The target was a group-specific protein from Bacillales, possibly a single domain of it.

Target sequence: MKNNIALQLPVYTNTHDAFPIPIGDKYDYWLPLAEGFLSKANAIEVHCWNEEKEISEELVTLHKEAFQVEKEENLTIFKGSKTTAITEYLLNDFASENGRFKWFTVNFLMDEETLFHSGHWATELFMPNLSDEEIEFIKSVIPEGTNLHIY

Starting nanobody, numbered sequentially along the chain: QVQLQESGGGLVQAGGSLRLSCAASGNIPSGFAMGWYRQAPGKEREFVASIRYEGITYYADSVKGRFTISRDNAKNTVYLQMNSLKPEDTAVYYCAVGAYLGPRNPGAALYWGQGTQVTVSS

This is the structural model for those sequences.
């Protein structure tokens, strides 16, 4: 039997913007979740708000040849095959100097289907078609207080 | 349980417009998206458009620029304004609710509507 997980981390915002920050100011769940699902993927998408120019320029500068870039009115969308360089970047370089998560959206795909979706700078996650073992793993790594829907 | 009720389908000439509505009875889980899929005879169901609770929208390439999705969170209702309709848009349109609705995620809706027929004549 396979189920999906949707989760929403407990977050707060600072007085200067609406950027969601996980309670505890940590992304300890990112590496174990991202590594597990990225290992199964053959393609990656990253979405950046156009106002976050430093982040999108970093992707272009460091990984230009890895991505097809689609610019939309408010978002820049980076699509490409999984490579070792992109894998290391996503797993290890996810936080800016201010401690905030870098990417608005990160999707891992296998054969053009979503395996893993991270939204709102890693505070809203979705993973479809999970085994019971994968569900228990996800429960074991997410922070206390996470709002969880299994369906 | 949430039930989805579509309305607004019908017969229209090519170049015309229709507006679909879908009202959800019950509580949609916090943060879930609402959207539309469609299925033409002999084809697989395909993604059309979705809108997240905060207003972020996604569109299939085939409808970008012609269709506009919007959402009234207070009424748990999603709307699809379909302009410049083509015969290729003929299909049953299904309302959907799920945590993430997009072109690469066809089976992940938590709730589906029963569908409303849209027929575009040449």
């Amino acid at each position: 039997m396979k189920n999906n997980i949707a989760l929403q981390l407990p977050v707060y915002t600072n007085t200067h913007d609406a950027f969601p920050i996980p309670i505890g100011d940590k992304y300890d769940y990112w590496l174990p979740l991202a590594e597990g699902f990225l290992s199964k993927a053959n393609a990656i998408e990253v979405h950046c708000w156009n106002e976050e120019k430093e982040i999108s320029e970093e992707l272009v500068t460091l990984h230009k040849e890895a991505f097809q870039v689609e610019k939309e009115e408010n978002l820049t969308i980076f699509k490409g095959s999984k490579t070792t360089a992109i894998t290391e970047y996503l797993l290890n370089d996810f936080a800016s100097e201010n401690g905030r998560f870098k990417w608005f959206t990160v999707n891992f795909l296998m054969d053009e289907e979503t395996l893993f979706h991270s939204g709102h700078w890693a505070t809203e996650l979705f993973m479809p078609n999970l085994s019971d073992e994968e569900i228990e793993f996800i429960k074991s790594v997410i922070p206390e207080g996470t709002n969880l829907h299994i369906y | 349980q949430v039930q989805l009720q579509e309305s607004g389908g019908g017969l229209v000439q090519a170049g015309g417009s229709l507006r679909l509505s879908c009202a959800a009875s019950g509580n949609i889980p916090s943060g879930f998206a609402m959207g539309w899929y469609r299925q033409a005879p002999g084809k697989e169901r395909e993604f059309v458009a979705s809108i997240r609770y905060e207003g972020i929208t996604y569109y299939a390439d085939s409808v970008k620029g012609r269709f506009t999705i919007s959402r009234d969170n207070a009424k748990n209702t999603v709307y699809l304004q379909m302009n410049s309709l083509k015969p290729e848009d003929t299909a049953v349109y299904y309302c959907a609710v799920g945590a993430y609705l997009g072109p690469r995620n066809p089976g992940a809706a938590l709730y589906w509507g029963q569908g409303t027929q849209v027929t575009v004549s040449s």

All structures and binding outcomes here came from computed predictions, not measurements.

Round 1 mutated the binder's glutamate 54 to aspartate and glycine 98 to serine. Glu54, in CDR2, had hydrogen-bonded to the target's His120, while Gly98, in CDR3, only grazed the target's Tyr151. The predicted effect was strongly negative. The variant could not be placed reliably, so a shorter acid losing its reach and a serine crowding the loop were both possible causes.

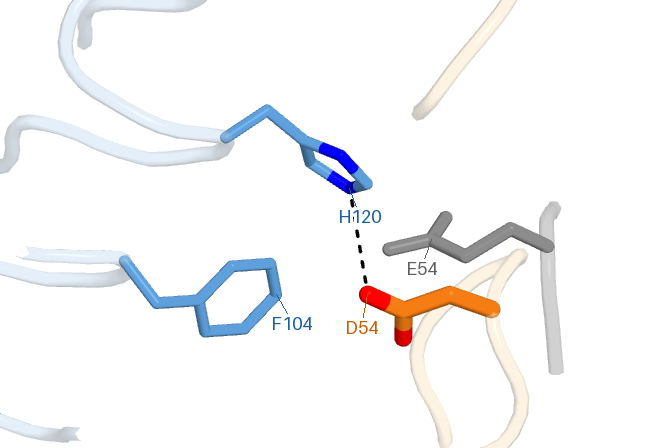
Glutamate 54 to aspartate, with the old side chain in gray, the new one in orange and the target's Phe104 and His120 in blue. Throughout, dashed lines are the polar contacts of just the one model drawn; the text goes by what most predictions agree on, which may be fewer bonds.

Round 2 changed tyrosine 53 to phenylalanine and tyrosine 100 to arginine. In CDR2, Tyr53 had hydrogen-bonded to the target's Glu124. In CDR3, Tyr100 had hydrogen-bonded to Asn107 and rested against His117 and Phe126. Against the incumbent, still the starting design, the predicted effect was large and negative. No dependable pose emerged. Losing a hydroxyl and putting a charge beside Phe126 may each have hurt.

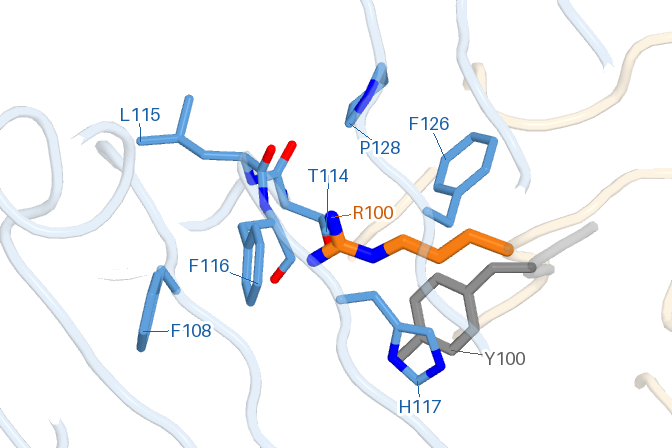
Tyrosine 100 to arginine, laid onto the earlier pose near the target's Thr114, His117 and Phe126.

Round 3 paired isoleucine 56 to valine with tyrosine 100 to asparagine. Ile56, in CDR2, had leaned on the target's Trp49 and Phe104, and Tyr100 on His117 and Phe126. The pair had a sharply negative predicted effect. The binding mode became uncertain, perhaps because both mutations withdrew nonpolar surface from aromatic partners.

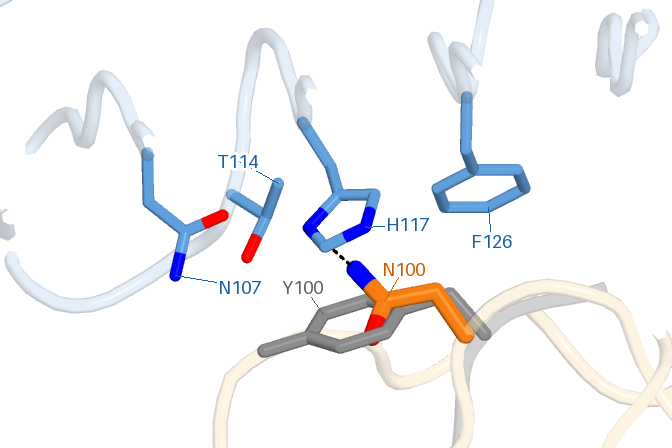
Tyrosine 100 to asparagine, with the target's Asn107, Thr114, His117 and Phe126.

In round 4, proline 29 went to glutamine and glycine 98 to aspartate. Pro29, in CDR1, had sat against the target's His149, and Gly98 at the edge of Tyr151. Predicted binding took a steep negative turn. With no trustworthy complex to inspect, the polar replacement for proline and the new charge both remained suspects.

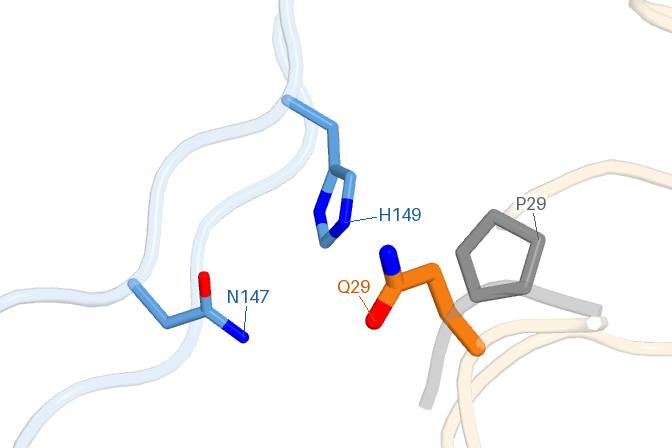
Proline 29 to glutamine, laid onto the earlier pose beside the target's Asn147 and His149.

Round 5 made one CDR3 mutation, alanine 108 to phenylalanine, where the methyl group had met the target's Phe126. The predicted effect was negative. The variant found no convincing placement, suggesting that the ring was hard to accommodate among the starting loops.

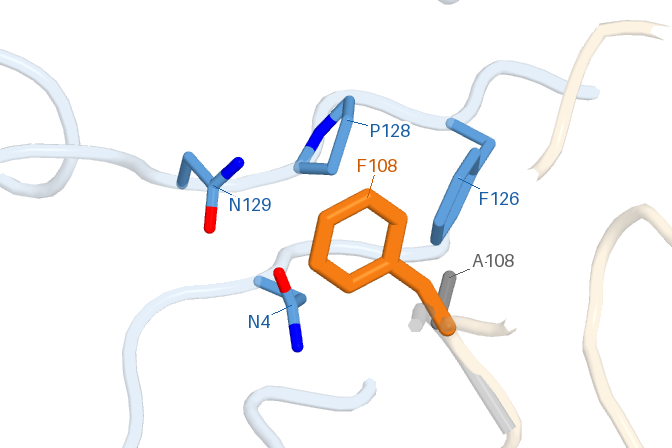
Alanine 108 to phenylalanine, near the target's Asn4, Phe126, Pro128 and Asn129.

Round 6 combined glycine 98 to isoleucine with leucine 110 to serine. Both CDR3 residues had faced the target's Tyr151, the glycine marginally and the leucine closely. Their joint predicted effect was heavily negative, and the pose was unresolved. Serine would give up a nonpolar contact, and position 98 might lack room for a side chain, although it was never mutated alone.

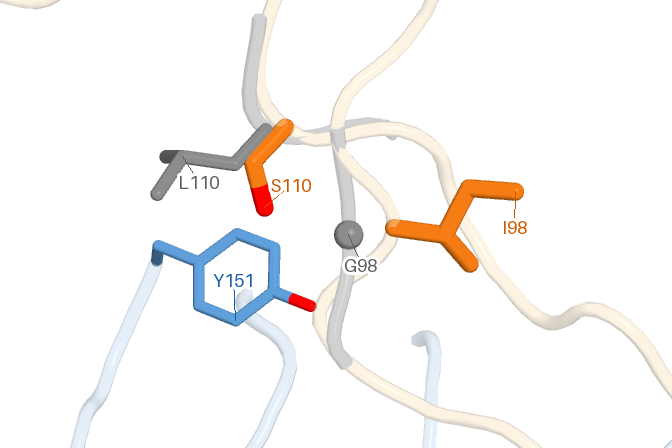
Leucine 110 to serine and glycine 98 to isoleucine, laid onto the earlier pose by the target's Tyr151.

Round 7 changed glycine 31 to serine in CDR1, where the glycine had just brushed the target's Gln8. This produced a large negative predicted effect. No credible pose remained, and so faint an original contact did not explain the loss.

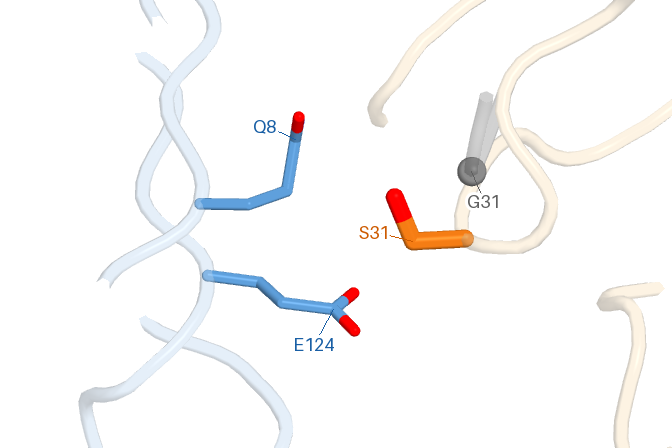
Glycine 31 to serine, with the target's Gln8 and Glu124.

Round 8 mutated alanine 99 to proline in CDR3. Ala99 had touched the target's Phe126 and made a backbone hydrogen bond to Tyr151. The predicted effect was positive, and the variant became the incumbent. Pro99 gave up that bond but nestled against both Ala6 and Phe126. Elsewhere, the binder's Gly107 gained a backbone hydrogen bond to Asn4 and Ile56 reached Leu75, while Ser30 lost its bond to Gln8 and the framework's Lys64 its salt bridge to Glu72. The ring probably stiffened the loop in a shape suited to this nonpolar patch.

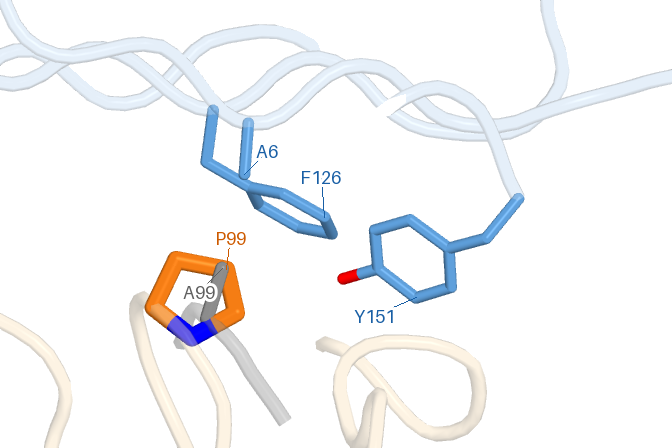
Alanine 99 to proline, with the target's Ala6, Phe126 and Tyr151.

Round 9 added arginine 52 to asparagine and alanine 109 to asparagine to the Pro99 design. Arg52, in CDR2, had a hydrogen bond to the target's His120 and a salt bridge to Glu124, whereas Ala109, in CDR3, hardly reached Tyr151. The result was a strongly negative predicted effect. The complex could not be modelled with confidence. Asparagine lacks arginine's reach and charge, but either mutation could have been responsible.

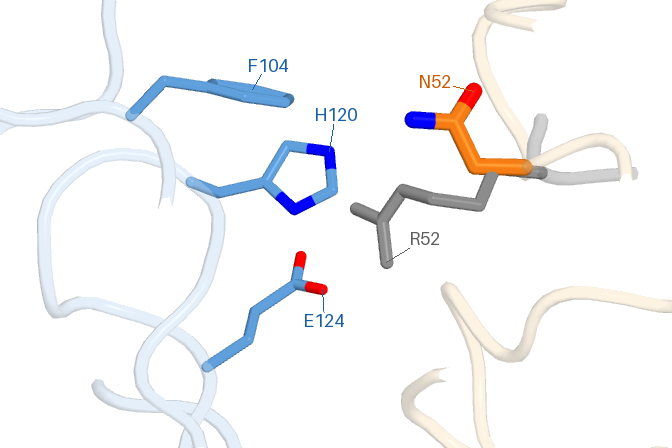
Arginine 52 to asparagine, near the target's Phe104, His120 and Glu124.

Round 10 took proline 29 to phenylalanine and glycine 31 to serine. In the incumbent, Pro29 had lain against the target's His149 and Gly31 had skimmed Glu124. Together they had a positive predicted effect and were carried forward. The pose shifted, with Phe29 spreading across Ala6, Leu7, Gln8, Glu124, Asn147 and His149. Ser31 hydrogen-bonded to Glu124 through side chain and backbone, joined by the backbone of Ser30. The binder's Arg52 left His120 and Glu124 for a hydrogen bond to His117. Since Ser31 alone had hurt the starting design, its fit likely depended on Phe29, Pro99 or both.

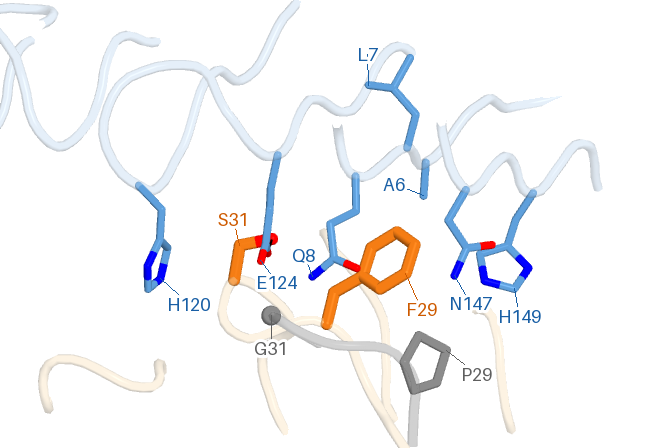
Proline 29 to phenylalanine and glycine 31 to serine, with the target's Ala6, Leu7, Gln8, His120, Glu124, Asn147 and His149.

Round 11 changed leucine 110 to phenylalanine, where the leucine now contacted the target's His149 and Tyr151. The predicted effect was negative by a wide margin. No reliable pose survived, possibly because a broad, rigid ring could not fit where leucine had.

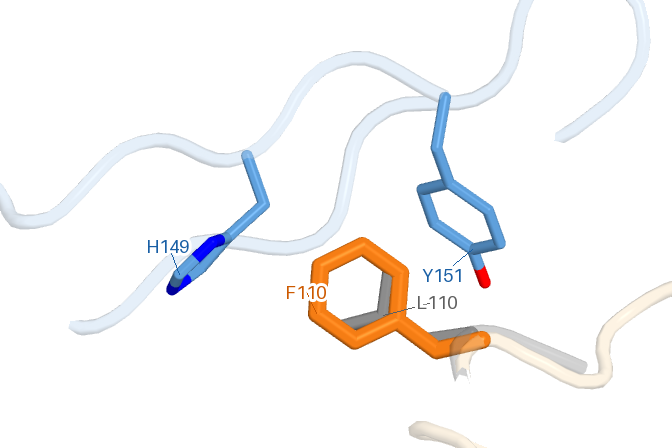
Leucine 110 to phenylalanine, beside the target's His149 and Tyr151.

Round 12 mutated proline 99 to leucine and leucine 110 to isoleucine. Pro99 had been touching the target's Ala6, Phe126 and Tyr151, and Leu110 had adjoined His149 and Tyr151. On balance the predicted effect was negative. Leu99 traded Tyr151 for Glu124, and Ile110 added Ala6. As the pose moved, CDR2 gained contacts, but the binder's Phe29 lost Leu7 and Ser30 lost His120 and its bond to Glu124. Reshaping CDR3 may therefore have loosened CDR1's hold.

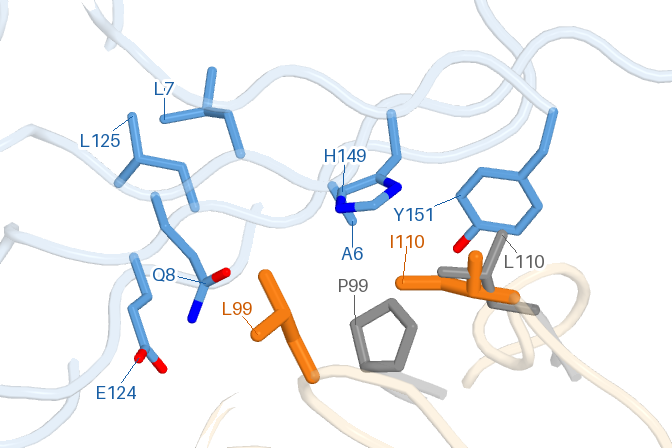
Proline 99 to leucine and leucine 110 to isoleucine, near the target's Ala6, Glu124, His149 and Tyr151.

Round 13 brought together glutamate 54 to leucine and alanine 108 to glycine. Glu54 by then lay along the target's Trp49, Leu75 and Phe104, and Ala108 met Phe126 while its backbone hydrogen-bonded to Tyr151. A large negative predicted effect followed, with no settled pose. Leucine looked compatible with those nonpolar neighbours, but it removed a charge, and glycine may have cost both contact and rigidity.

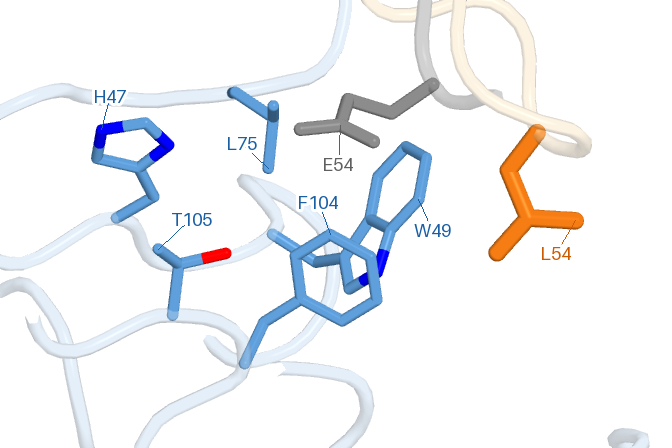
Glutamate 54 to leucine, with the target's His47, Trp49, Leu75, Phe104 and Thr105.

Round 14 changed tyrosine 100 to isoleucine and alanine 108 to phenylalanine. Both old side chains had touched the target's Phe126, and Ala108 had its backbone bond to Tyr151. The predicted effect was positive, giving a new incumbent. Ile100 contacted His117 and Phe126, while Phe108 covered Phe126 and Pro128 and kept the backbone bond. The binder's Asn105 gained a hydrogen bond to Glu113, and Pro99 lost Ala6. The smaller residue at 100, or the earlier shift in pose, may have made room for the ring that had been unfavorable in round 5.

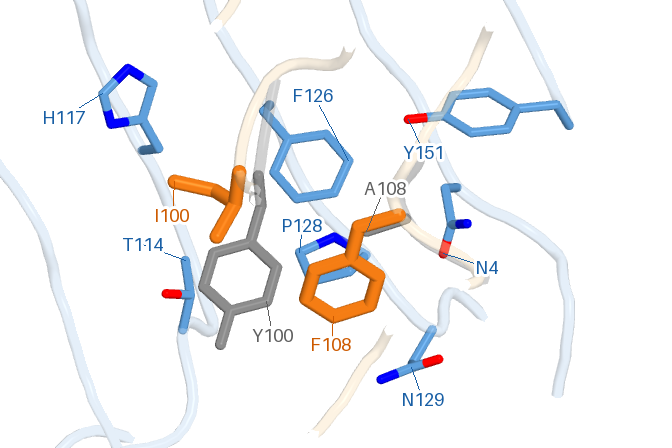
Tyrosine 100 to isoleucine and alanine 108 to phenylalanine, near the target's His117, Phe126, Pro128 and Tyr151.

Round 15 mutated phenylalanine 32 to asparagine and proline 106 to leucine. Phe32, in CDR1, had rested on the target's Ala6, while Pro106, in CDR3, had no lasting contact. The predicted effect came out negative. Neither new residue engaged the target steadily, and although Ile100 reached Thr114, Asn105 lost its bond to Glu113. Removing the aromatic contact or relaxing the loop could account for this.

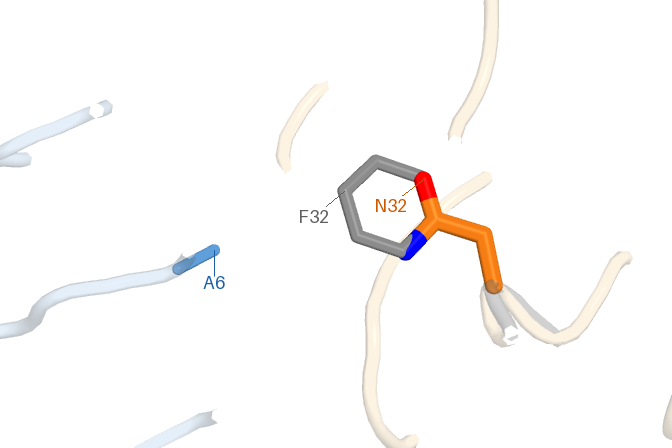
Phenylalanine 32 to asparagine, beside the target's Ala6.

The best design overall came from round 14 and carried Phe29, Ser31, Pro99, Ile100 and Phe108. Its modelled interface was confident, and its cumulative predicted effect over the start was strongly positive.

Final sequence: QVQLQESGGGLVQAGGSLRLSCAASGNIFSSFAMGWYRQAPGKEREFVASIRYEGITYYADSVKGRFTISRDNAKNTVYLQMNSLKPEDTAVYYCAVGPILGPRNPGFALYWGQGTQVTVSS

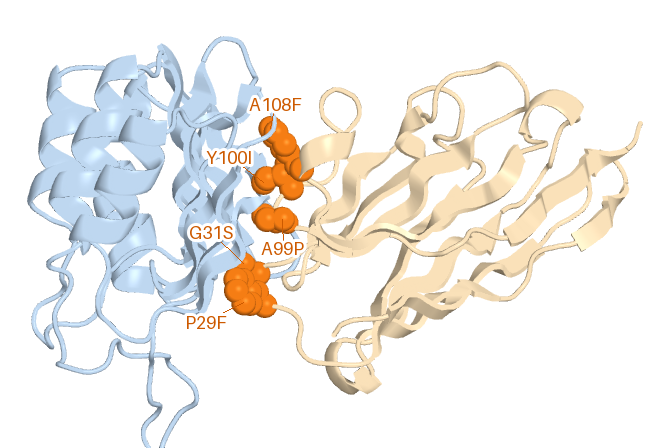
The final complex, with the target in pale blue, the binder in pale orange and the side chains that differ from the start as orange spheres.

The predictions favored a binder that covered the target's strands with closely fitted nonpolar side chains. In CDR3, this meant a rigid proline at 99, isoleucine at 100 and phenylalanine at 108 around the target's Phe126, with leucine at 110 against His149 and Tyr151. In CDR1, it meant aromatic rings at 29 and 32 by Ala6, and serines at 30 and 31 bonding to Glu124. In support, the binder's Arg52 bonded to His117, Glu54 and Ile56 lay against Leu75, and Arg104 and Asn105 paired with Glu113.

The predictions disfavored phenylalanine at 110 and, with less certainty because the mutations came in pairs, replacing Gly98, Arg52 or Glu54, or putting arginine or asparagine at 100. Ser31 and Phe108 were favored only alongside other mutations, so neither should be expected to help alone.